# Mutating an antibody Fv against a bacterial sulfur transfer protein

The target was an Anoxybacillus sulfur transfer protein involved in thiamine biosynthesis. Its binding site combined hydrophobic side chains on strands and loops with charged residues nearby.

Target sequence: MRCIINGEMIDLPAHIRTVAQLLHHFHIHEKIAIVEINMEIIPKAHYGHKQIADGDRIEIVHFVGGG

Starting heavy and light variable domains: VH: QVQLQQSGAELVKPGASVKLSCTPSGFTSPIFLFQWVKQRPEQGLEWIGRIFPEVGYAKYDPKFQGKATITADTSSNTAYLQLSSLTSEDTAVYYCASSFSDDENYGILDYWGQGTTVTVSS VL: DIEMTQSPSSLGVSVGEKVTMSCKSSQNLDSSDGSLKYFAWYQQKPGQSPKLLIYWASTRASGVPDRFTGTGSGTDFTLTISSVKAEDLAVYYCQQYRSSLLTFGAGTKLELK

Modelled complex:
């Protein structure tokens, strides 16, 4: 499927179906990520079941822990 | 506890620009999000936009595109709102706001600054 | 843009009265799975910043007295104050956060008769 992620057109593997799977694909831990889909703010508790559709506009803000 | 300290009142002429600031005080961790809200005299609240300072990502209500510029300086833990091409319609109190530290949902505004009054003389 | 319409615009009350005010949204504010309601109430006293009262439609923010009750779902939401105190005289604003483009209602002013 193809989505717009942070303004860039990205082709995703077919097995990516949920927000949690999307974050895992990018190696982003759910607890450090804020996700919007088509301007809807997705609560972290919903990442495991919130589905992604072809053509979705997704915004991901993630925070890298200090070091 | 978070307190959002905003810059002082501004009296400006039409056509000028102004830059307002918002600095958290009393804190160990950088604030992850700043939002700006406009309130005209005897009017309601209008959301202007937000910034996530760590990544520099800003988003605006379309009505404020080209009017407002939101920036942040992570070294000073300060967010800024710049307003350009000022008119009498920009006369308002401007609030900075933020959300719970656990970031459950950033649309909920549970921390507010004291507000900065901008008066555009005509 | 999700439009928020509050009614009434102002409301005259006596201390001890029960009051109810409403807010309608132009769009459904339930989450896509129906389990959450992206809706909040704020209180603004004269000369003060807004203060969060209620979020998720019915959850009171910390320190908010239990005389404040939020109810509703979908497009229709209500704030009830069971017994008004003088300190409750303020403008009350509703807000949606289903869209990341946040919008507020125009406010309901609660004032003494």

Residues are numbered sequentially along each chain. However plausible, the structures and binding effects described here were computed and never measured.

Initially, heavy Phe32, Phe52, Tyr57 and Tyr106 covered target Ile34, Ile41, Val61 and Phe63, while heavy Arg50 and Lys59 formed salt bridges with target Glu36. The light chain lay along the target from Met39 to Lys50. Each step mutated the best design so far, the incumbent, and was judged against it.

## Step 1: heavy F32V and light S32L

Heavy F32V with light S32L was predicted to be strongly deleterious. The variant could not be placed reliably, so its contacts were unknown. Valine may have covered target Ile34 less well, and leucine could not keep serine's hydrogen bond to target Lys50.

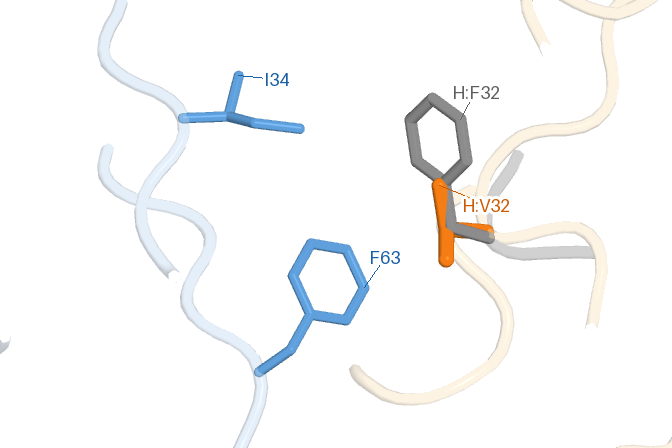
Heavy F32V near target Ile34 and Phe63, with the variant laid onto the earlier pose (old side chain gray, new orange, target blue). Only one of the repeated predictions is pictured each time, with dashes for its possible hydrogen bonds; the text counts only contacts that most of the models share.

## Step 2: light Y38N/R98K

Light Y38N/R98K gave a better predicted binder, which became the incumbent. In CDR-L3, Lys98 lost arginine's salt bridge to target Glu40 but stayed against it and gained a backbone hydrogen bond with target Ile41. In CDR-L1, Asn38 gave up tyrosine's contacts with target Glu40, Ile41 and Pro43. The new bond may have outweighed these losses.

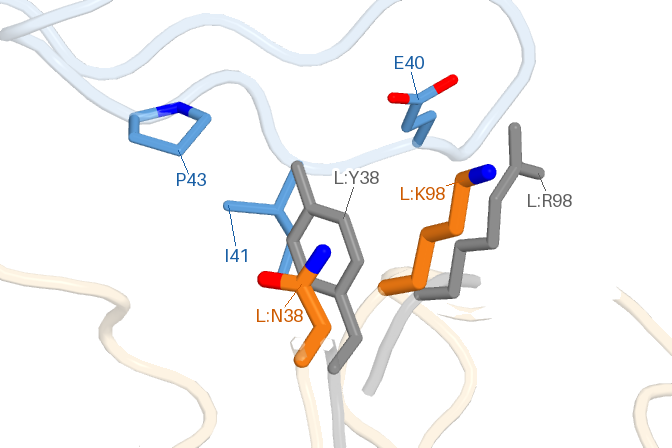
Light R98K and Y38N beside target Glu40, Ile41 and Pro43.

## Step 3: heavy Y57R and light S32D

With heavy Y57R and light S32D, the design was more likely to bind, by the model, and both were kept. Light Asp32 formed a salt bridge with target Lys50, despite approaching the like-charged target Glu40. Heavy Arg57, in CDR-H2, lost tyrosine's contacts with target Glu59 and Val61, leaving the new charge pair as the more plausible benefit.

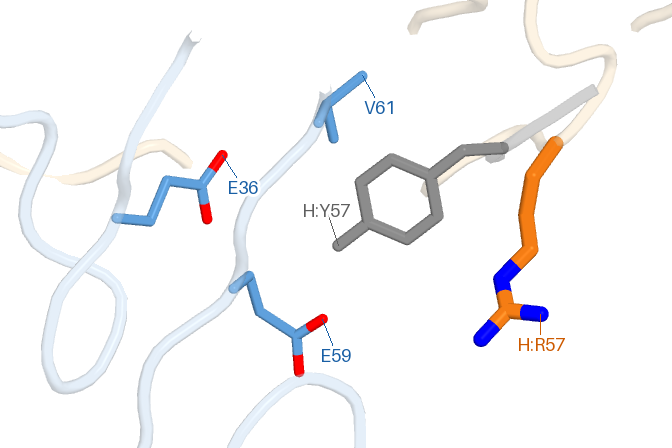
Heavy Y57R near target Glu36, Glu59 and Val61.

## Step 4: light S31R/Y97E

Light S31R/Y97E made a poorer predicted binder and was discarded. Arg31 reached target Pro43, but heavy Phe32 and Asn105 lost their packing against target Ile34 and Ile41. Glu97 only grazed target Ile41, as tyrosine had, and a charge beside that hydrophobic residue may have been costly.

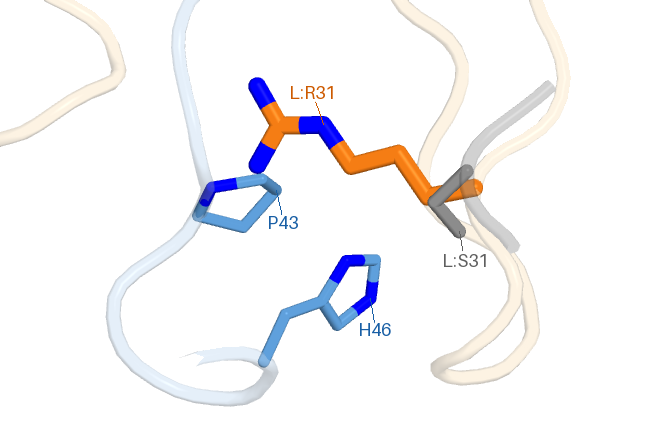
Light S31R near target Pro43 and His46, with the old binder laid onto the new pose.

## Step 5: heavy F34Y and light N38Y/Y97F

The combination of heavy F34Y and light N38Y/Y97F was predicted to be deleterious, so the incumbent stood. Light Tyr38 regained target Pro43 without its former hydrogen bonds, and the other two mutations added no contact. Light Asp33 and Ser35 lost hold of target His49 and His46, which may explain the decline.

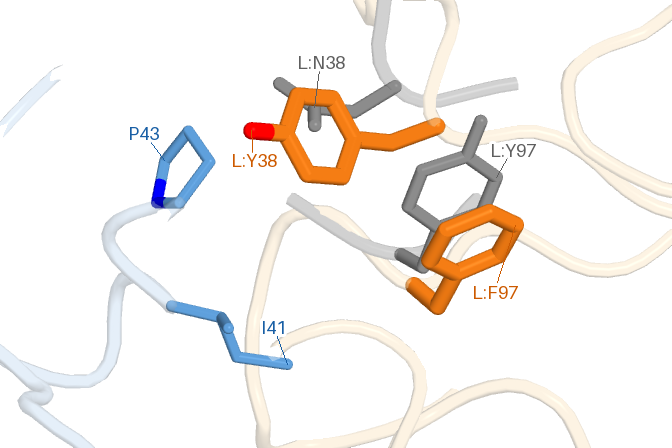
Light N38Y and Y97F beside target Ile41 and Pro43.

## Step 6: heavy N105P and light N38Y

Heavy N105P with light N38Y was predicted to be neutral and was not adopted. Light Tyr38 met target Pro43 and hydrogen-bonded to the backbone of target Ile41. Perhaps offsetting this, heavy Pro105 in CDR-H3 touched that isoleucine less than asparagine had, and light Asp33 left target His49.

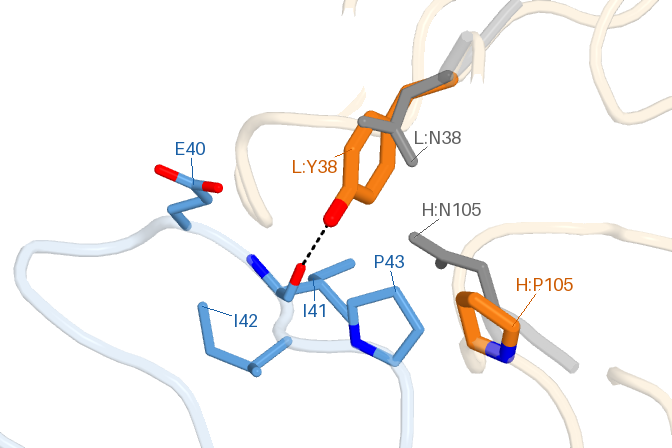
Light N38Y and heavy N105P along target Glu40 to Pro43.

## Step 7: heavy P30N/F32Y/N105P and light S31T

Heavy P30N/F32Y/N105P and light S31T were together predicted to be beneficial and were carried forward. Light Thr31, a methyl group larger than serine, settled against target Pro43 and His46, and light Trp56 also reached that proline. Heavy Tyr32 preserved the ring contacts with target Ile34 and Phe63, while heavy Asn30 and Pro105 made no lasting contact. No single mutation could be credited.

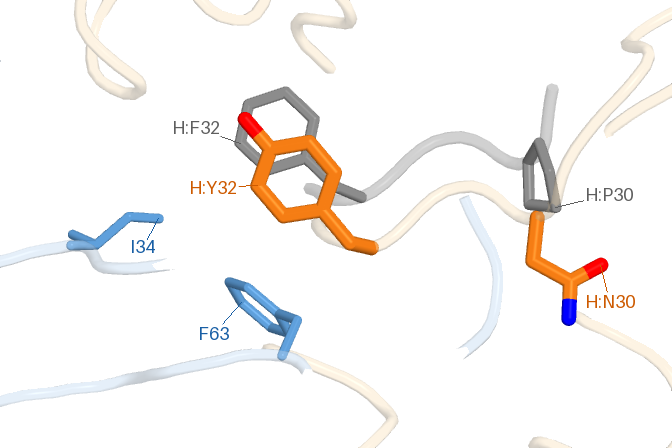
Heavy F32Y and P30N with target Ile34 and Phe63.

## Step 8: light S100E

Light S100E left the design far less likely to bind, by the model, and was rejected. Serine had hydrogen-bonded to target Glu36 and the backbone of target Met39. No reliable pose emerged for the variant, but the longer, negative glutamate probably crowded the site and repelled Glu36.

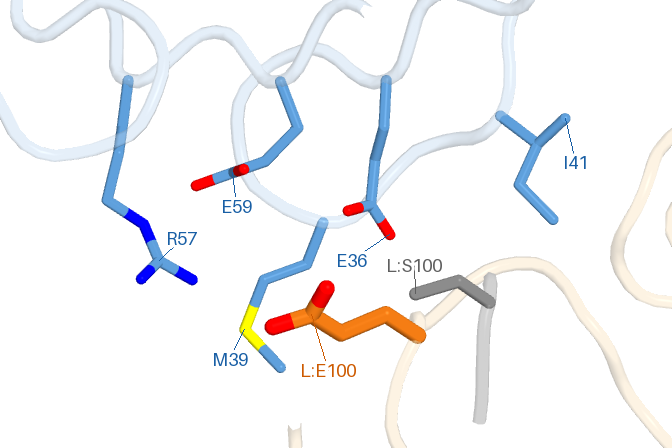
Light S100E near target Glu36, Met39 and Ile41.

## Step 9: heavy E54D and light D32S

Heavy E54D plus light D32S yielded a poorer predicted binder, and neither was kept. The shorter heavy Asp54 scarcely reached target Phe63, against which glutamate had rested, and light Ser32 lost the salt bridge to target Lys50. Either loss could have been responsible.

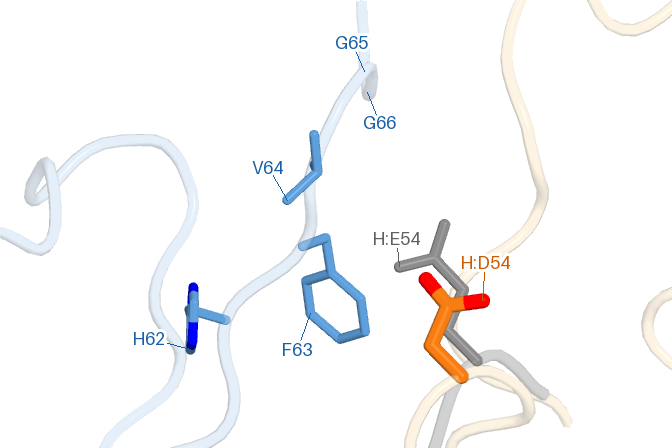
Heavy E54D beside target Phe63, Val64 and Gly65.

## Step 10: light N38Y

On its own, light N38Y was predicted to be beneficial and entered the incumbent. Asparagine had only brushed target Pro43. Tyrosine lay against target Glu40, Ile41 and Pro43 and hydrogen-bonded to Glu40 and the Ile41 backbone, suggesting that both ring and hydroxyl were useful. In steps 5 and 6, among different binder residues, it had made only some of these contacts.

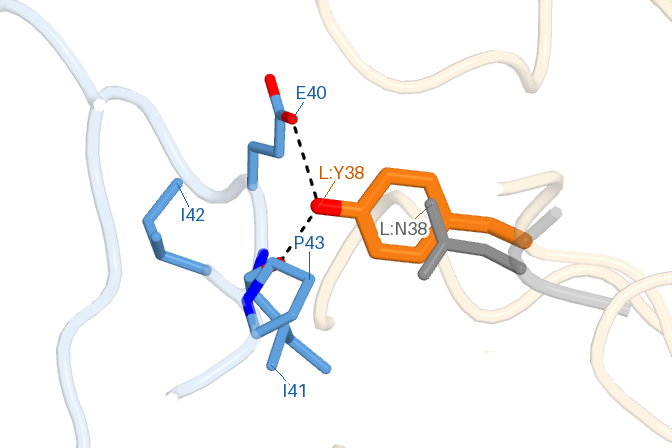
Light N38Y along target Glu40 to Pro43.

## Step 11: heavy E54Y/R57Y and light Y38V/L101F

By the model, heavy E54Y/R57Y with light Y38V/L101F was less likely to bind, and the set was dropped. Light Val38 lost the tyrosine's contacts, and heavy Tyr54 lost glutamate's hold on target Phe63 to Gly65. Heavy Tyr57 met target Val61 but forfeited a salt bridge that arginine had by then formed with target Glu59. Light Phe101, like leucine, touched target Met39.

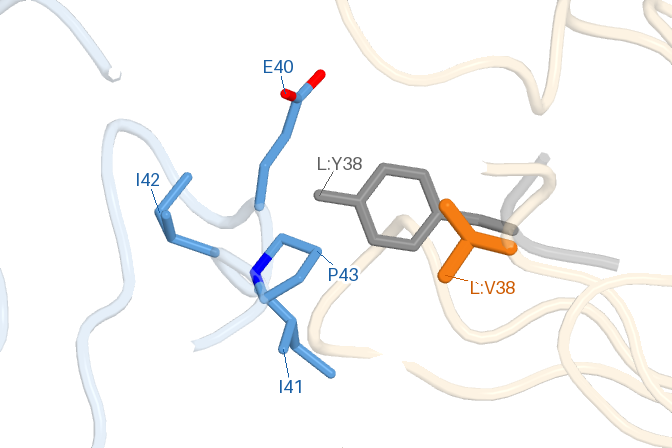
Light Y38V beside target Glu40, Ile41 and Pro43.

## Step 12: heavy E54L and light T31Y

Heavy E54L and light T31Y produced a far poorer predicted binder, leaving the incumbent unchanged. Leucine still met target Phe63 but could not hydrogen-bond to the backbone of target Val64 and Gly65. Light Tyr31 spread across target Pro43, His46 and Lys50, yet light Asp33 and Ser35 lost their hydrogen bonds to target His49 and His46. The bulky ring may have disturbed its own loop.

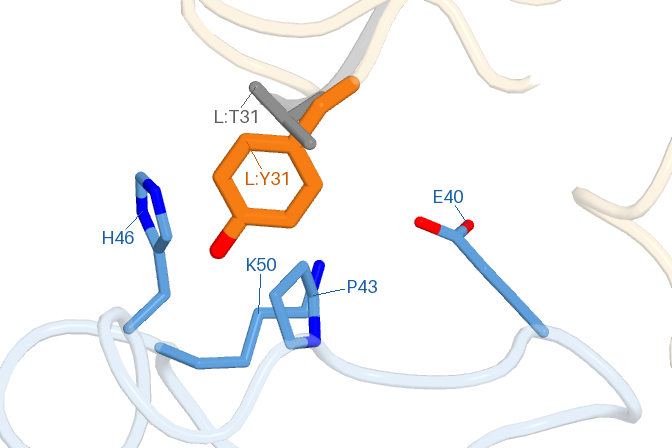
Light T31Y near target Pro43, His46 and Lys50.

## Step 13: heavy P105S

Heavy P105S was predicted to be neutral, so proline stayed. Serine exchanged packing against target Pro43 for a glancing contact with target Ile41, and heavy Asp102 lost a backbone hydrogen bond to target Lys44. These contacts apparently contributed little.

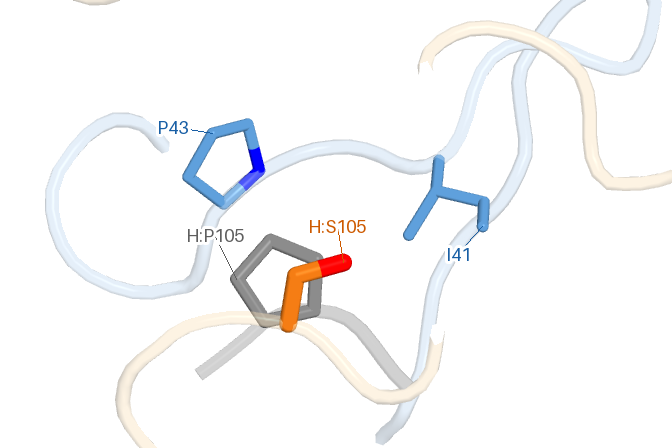
Heavy P105S with target Ile41 and Pro43.

## Step 14: heavy L33A and light Y97F/S100A

Heavy L33A with light Y97F/S100A was a better predicted binder and replaced the incumbent. Light Ala100 kept the backbone hydrogen bond with target Met39 but lost serine's contacts with target Glu36 and Ile41. The other mutated positions made little or no contact before or after. Heavy Tyr32 gained a hydrogen bond to the backbone of target Lys31, while heavy Lys59 lost its salt bridge and heavy Glu54 its bond to target Val64. The contacts did not readily explain the gain.

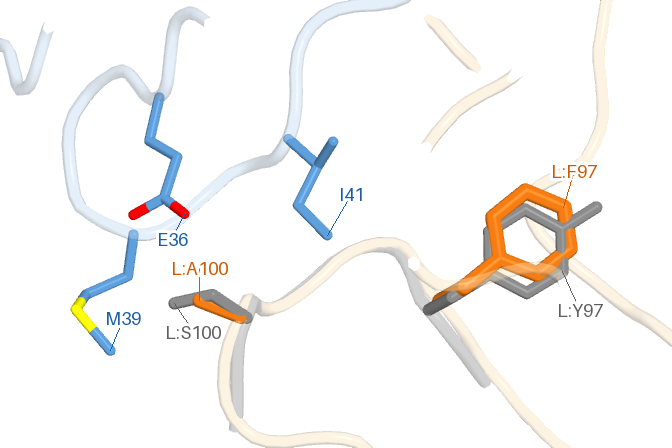
Light S100A and Y97F near target Glu36, Met39 and Ile41.

## Step 15: heavy F52V

The single mutation heavy F52V was predicted to be strongly deleterious and was rejected. In CDR-H2, phenylalanine had spanned target Ile34 and Val61, whereas valine reached only Val61. Heavy Tyr106 also lost its hydrogen bond to target Glu36. The ring probably both covered the hydrophobic strands and steadied the surrounding interface.

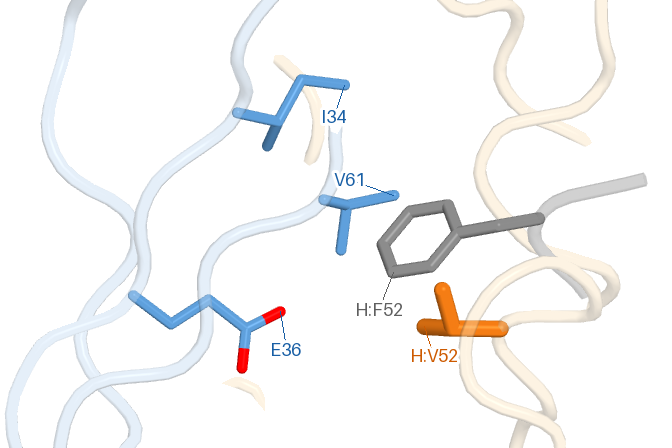
Heavy F52V beside target Ile34, Glu36 and Val61.

## Step 16: heavy Y32R and light F97P

Pairing heavy Y32R with light F97P gave a poorer predicted binder, which was set aside. Arginine still lay against target Ile34 and Phe63 but lacked tyrosine's hydrogen bonds to target Lys44 and the target Lys31 backbone. Light Pro97 remained marginal to the interface, although proline may have strained CDR-L3.

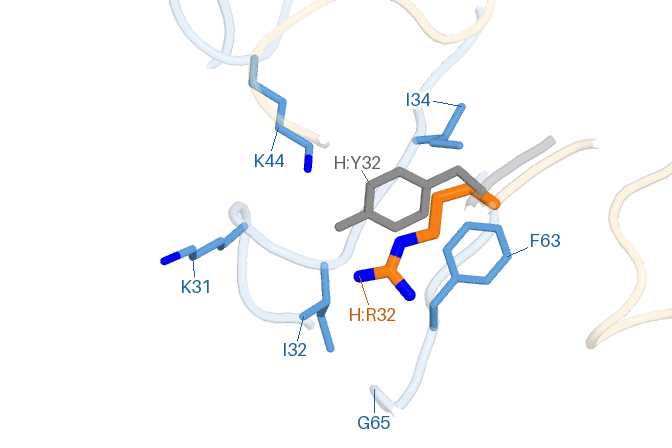
Heavy Y32R among target Lys31, Ile34, Lys44 and Phe63.

## Step 17: heavy D110A

Heavy D110A left the design about as likely to bind, by the model, and was not retained. Neither side chain at this CDR-H3 position engaged the target. Heavy Tyr32 lost its bond to the target Lys31 backbone, suggesting that this bond alone mattered little.

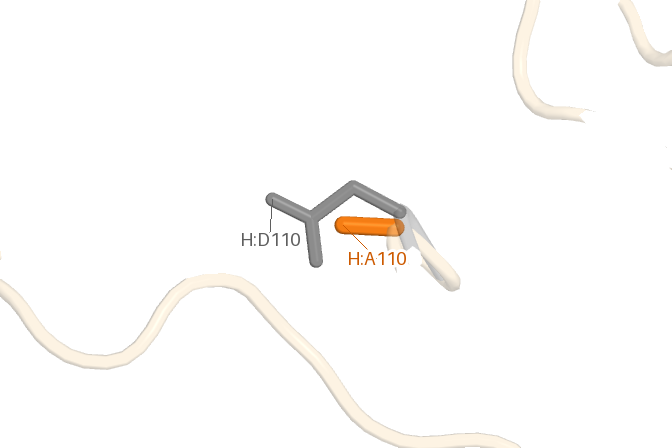
Heavy D110A, with no target residue close enough to draw.

## Step 18: heavy Y32F and light T31S/D32S/F97Y

Heavy Y32F with light T31S/D32S/F97Y was a far poorer predicted binder and was discarded. Lacking the hydroxyl, heavy Phe32 kept its packing but lost its hydrogen bonds. Light Ser31 only skimmed target His46, light Ser32 lost the salt bridge to target Lys50, and light Tyr97 stayed peripheral. Light Tyr38 also loosened from target Glu40 and Ile41, so several losses probably added up.

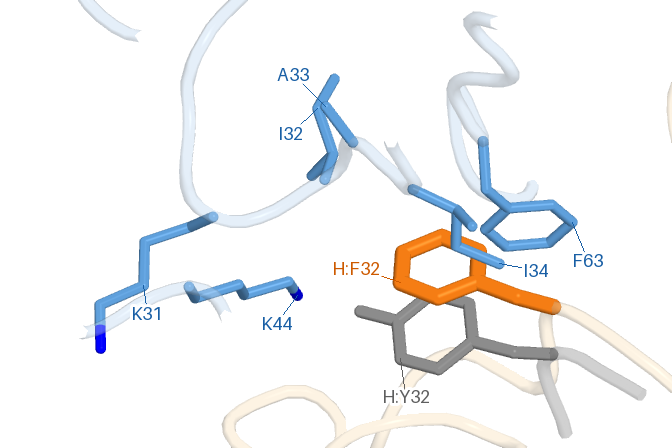
Heavy Y32F near target Lys31, Ile34, Lys44 and Phe63.

## The final design

The best design came from step 14 and was a far better predicted binder than the start. It carried heavy P30N/F32Y/L33A/Y57R/N105P and light S31T/S32D/Y97F/R98K/S100A, with light Tyr38 restored.

Final sequences: VH: QVQLQQSGAELVKPGASVKLSCTPSGFTSNIYAFQWVKQRPEQGLEWIGRIFPEVGRAKYDPKFQGKATITADTSSNTAYLQLSSLTSEDTAVYYCASSFSDDEPYGILDYWGQGTTVTVSS VL: DIEMTQSPSSLGVSVGEKVTMSCKSSQNLDTDDGSLKYFAWYQQKPGQSPKLLIYWASTRASGVPDRFTGTGSGTDFTLTISSVKAEDLAVYYCQQFKSALLTFGAGTKLELK

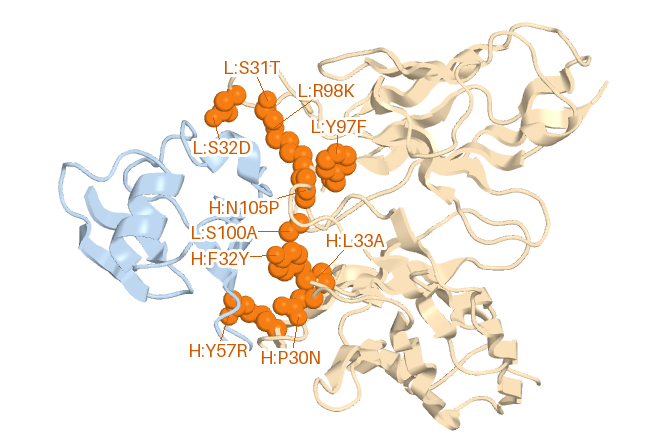
The final complex, with the target pale blue, the binder pale orange and side chains that differ from the start as orange spheres.

## What the target wants from a binder

The predictions favored aromatic side chains over the target's hydrophobic residues. Single mutations supported phenylalanine at heavy 52, across target Ile34 and Val61, and tyrosine at light 38, along target Glu40 to Pro43. Heavy Arg50 and Tyr106 engaged target Glu36 but were never varied.

Combined mutations gave less direct support for tyrosine at heavy 32, glutamate at heavy 54 beside target Phe63, threonine at light 31 against target His46, and aspartate at light 32 opposite target Lys50. Light Lys98 and a small residue at light 100, alanine or serine, bonded backbone to backbone with target Ile41 and Met39. Heavy 105 and 110 tolerated the single mutations tried.

The predictions argued most clearly against shrinking heavy Phe52 to valine or placing glutamate at light 100 beside target Glu36. More tentatively, they disfavored bulky residues at light 31 and replacements at heavy 32 or 54 that kept the packing but gave up hydrogen bonds.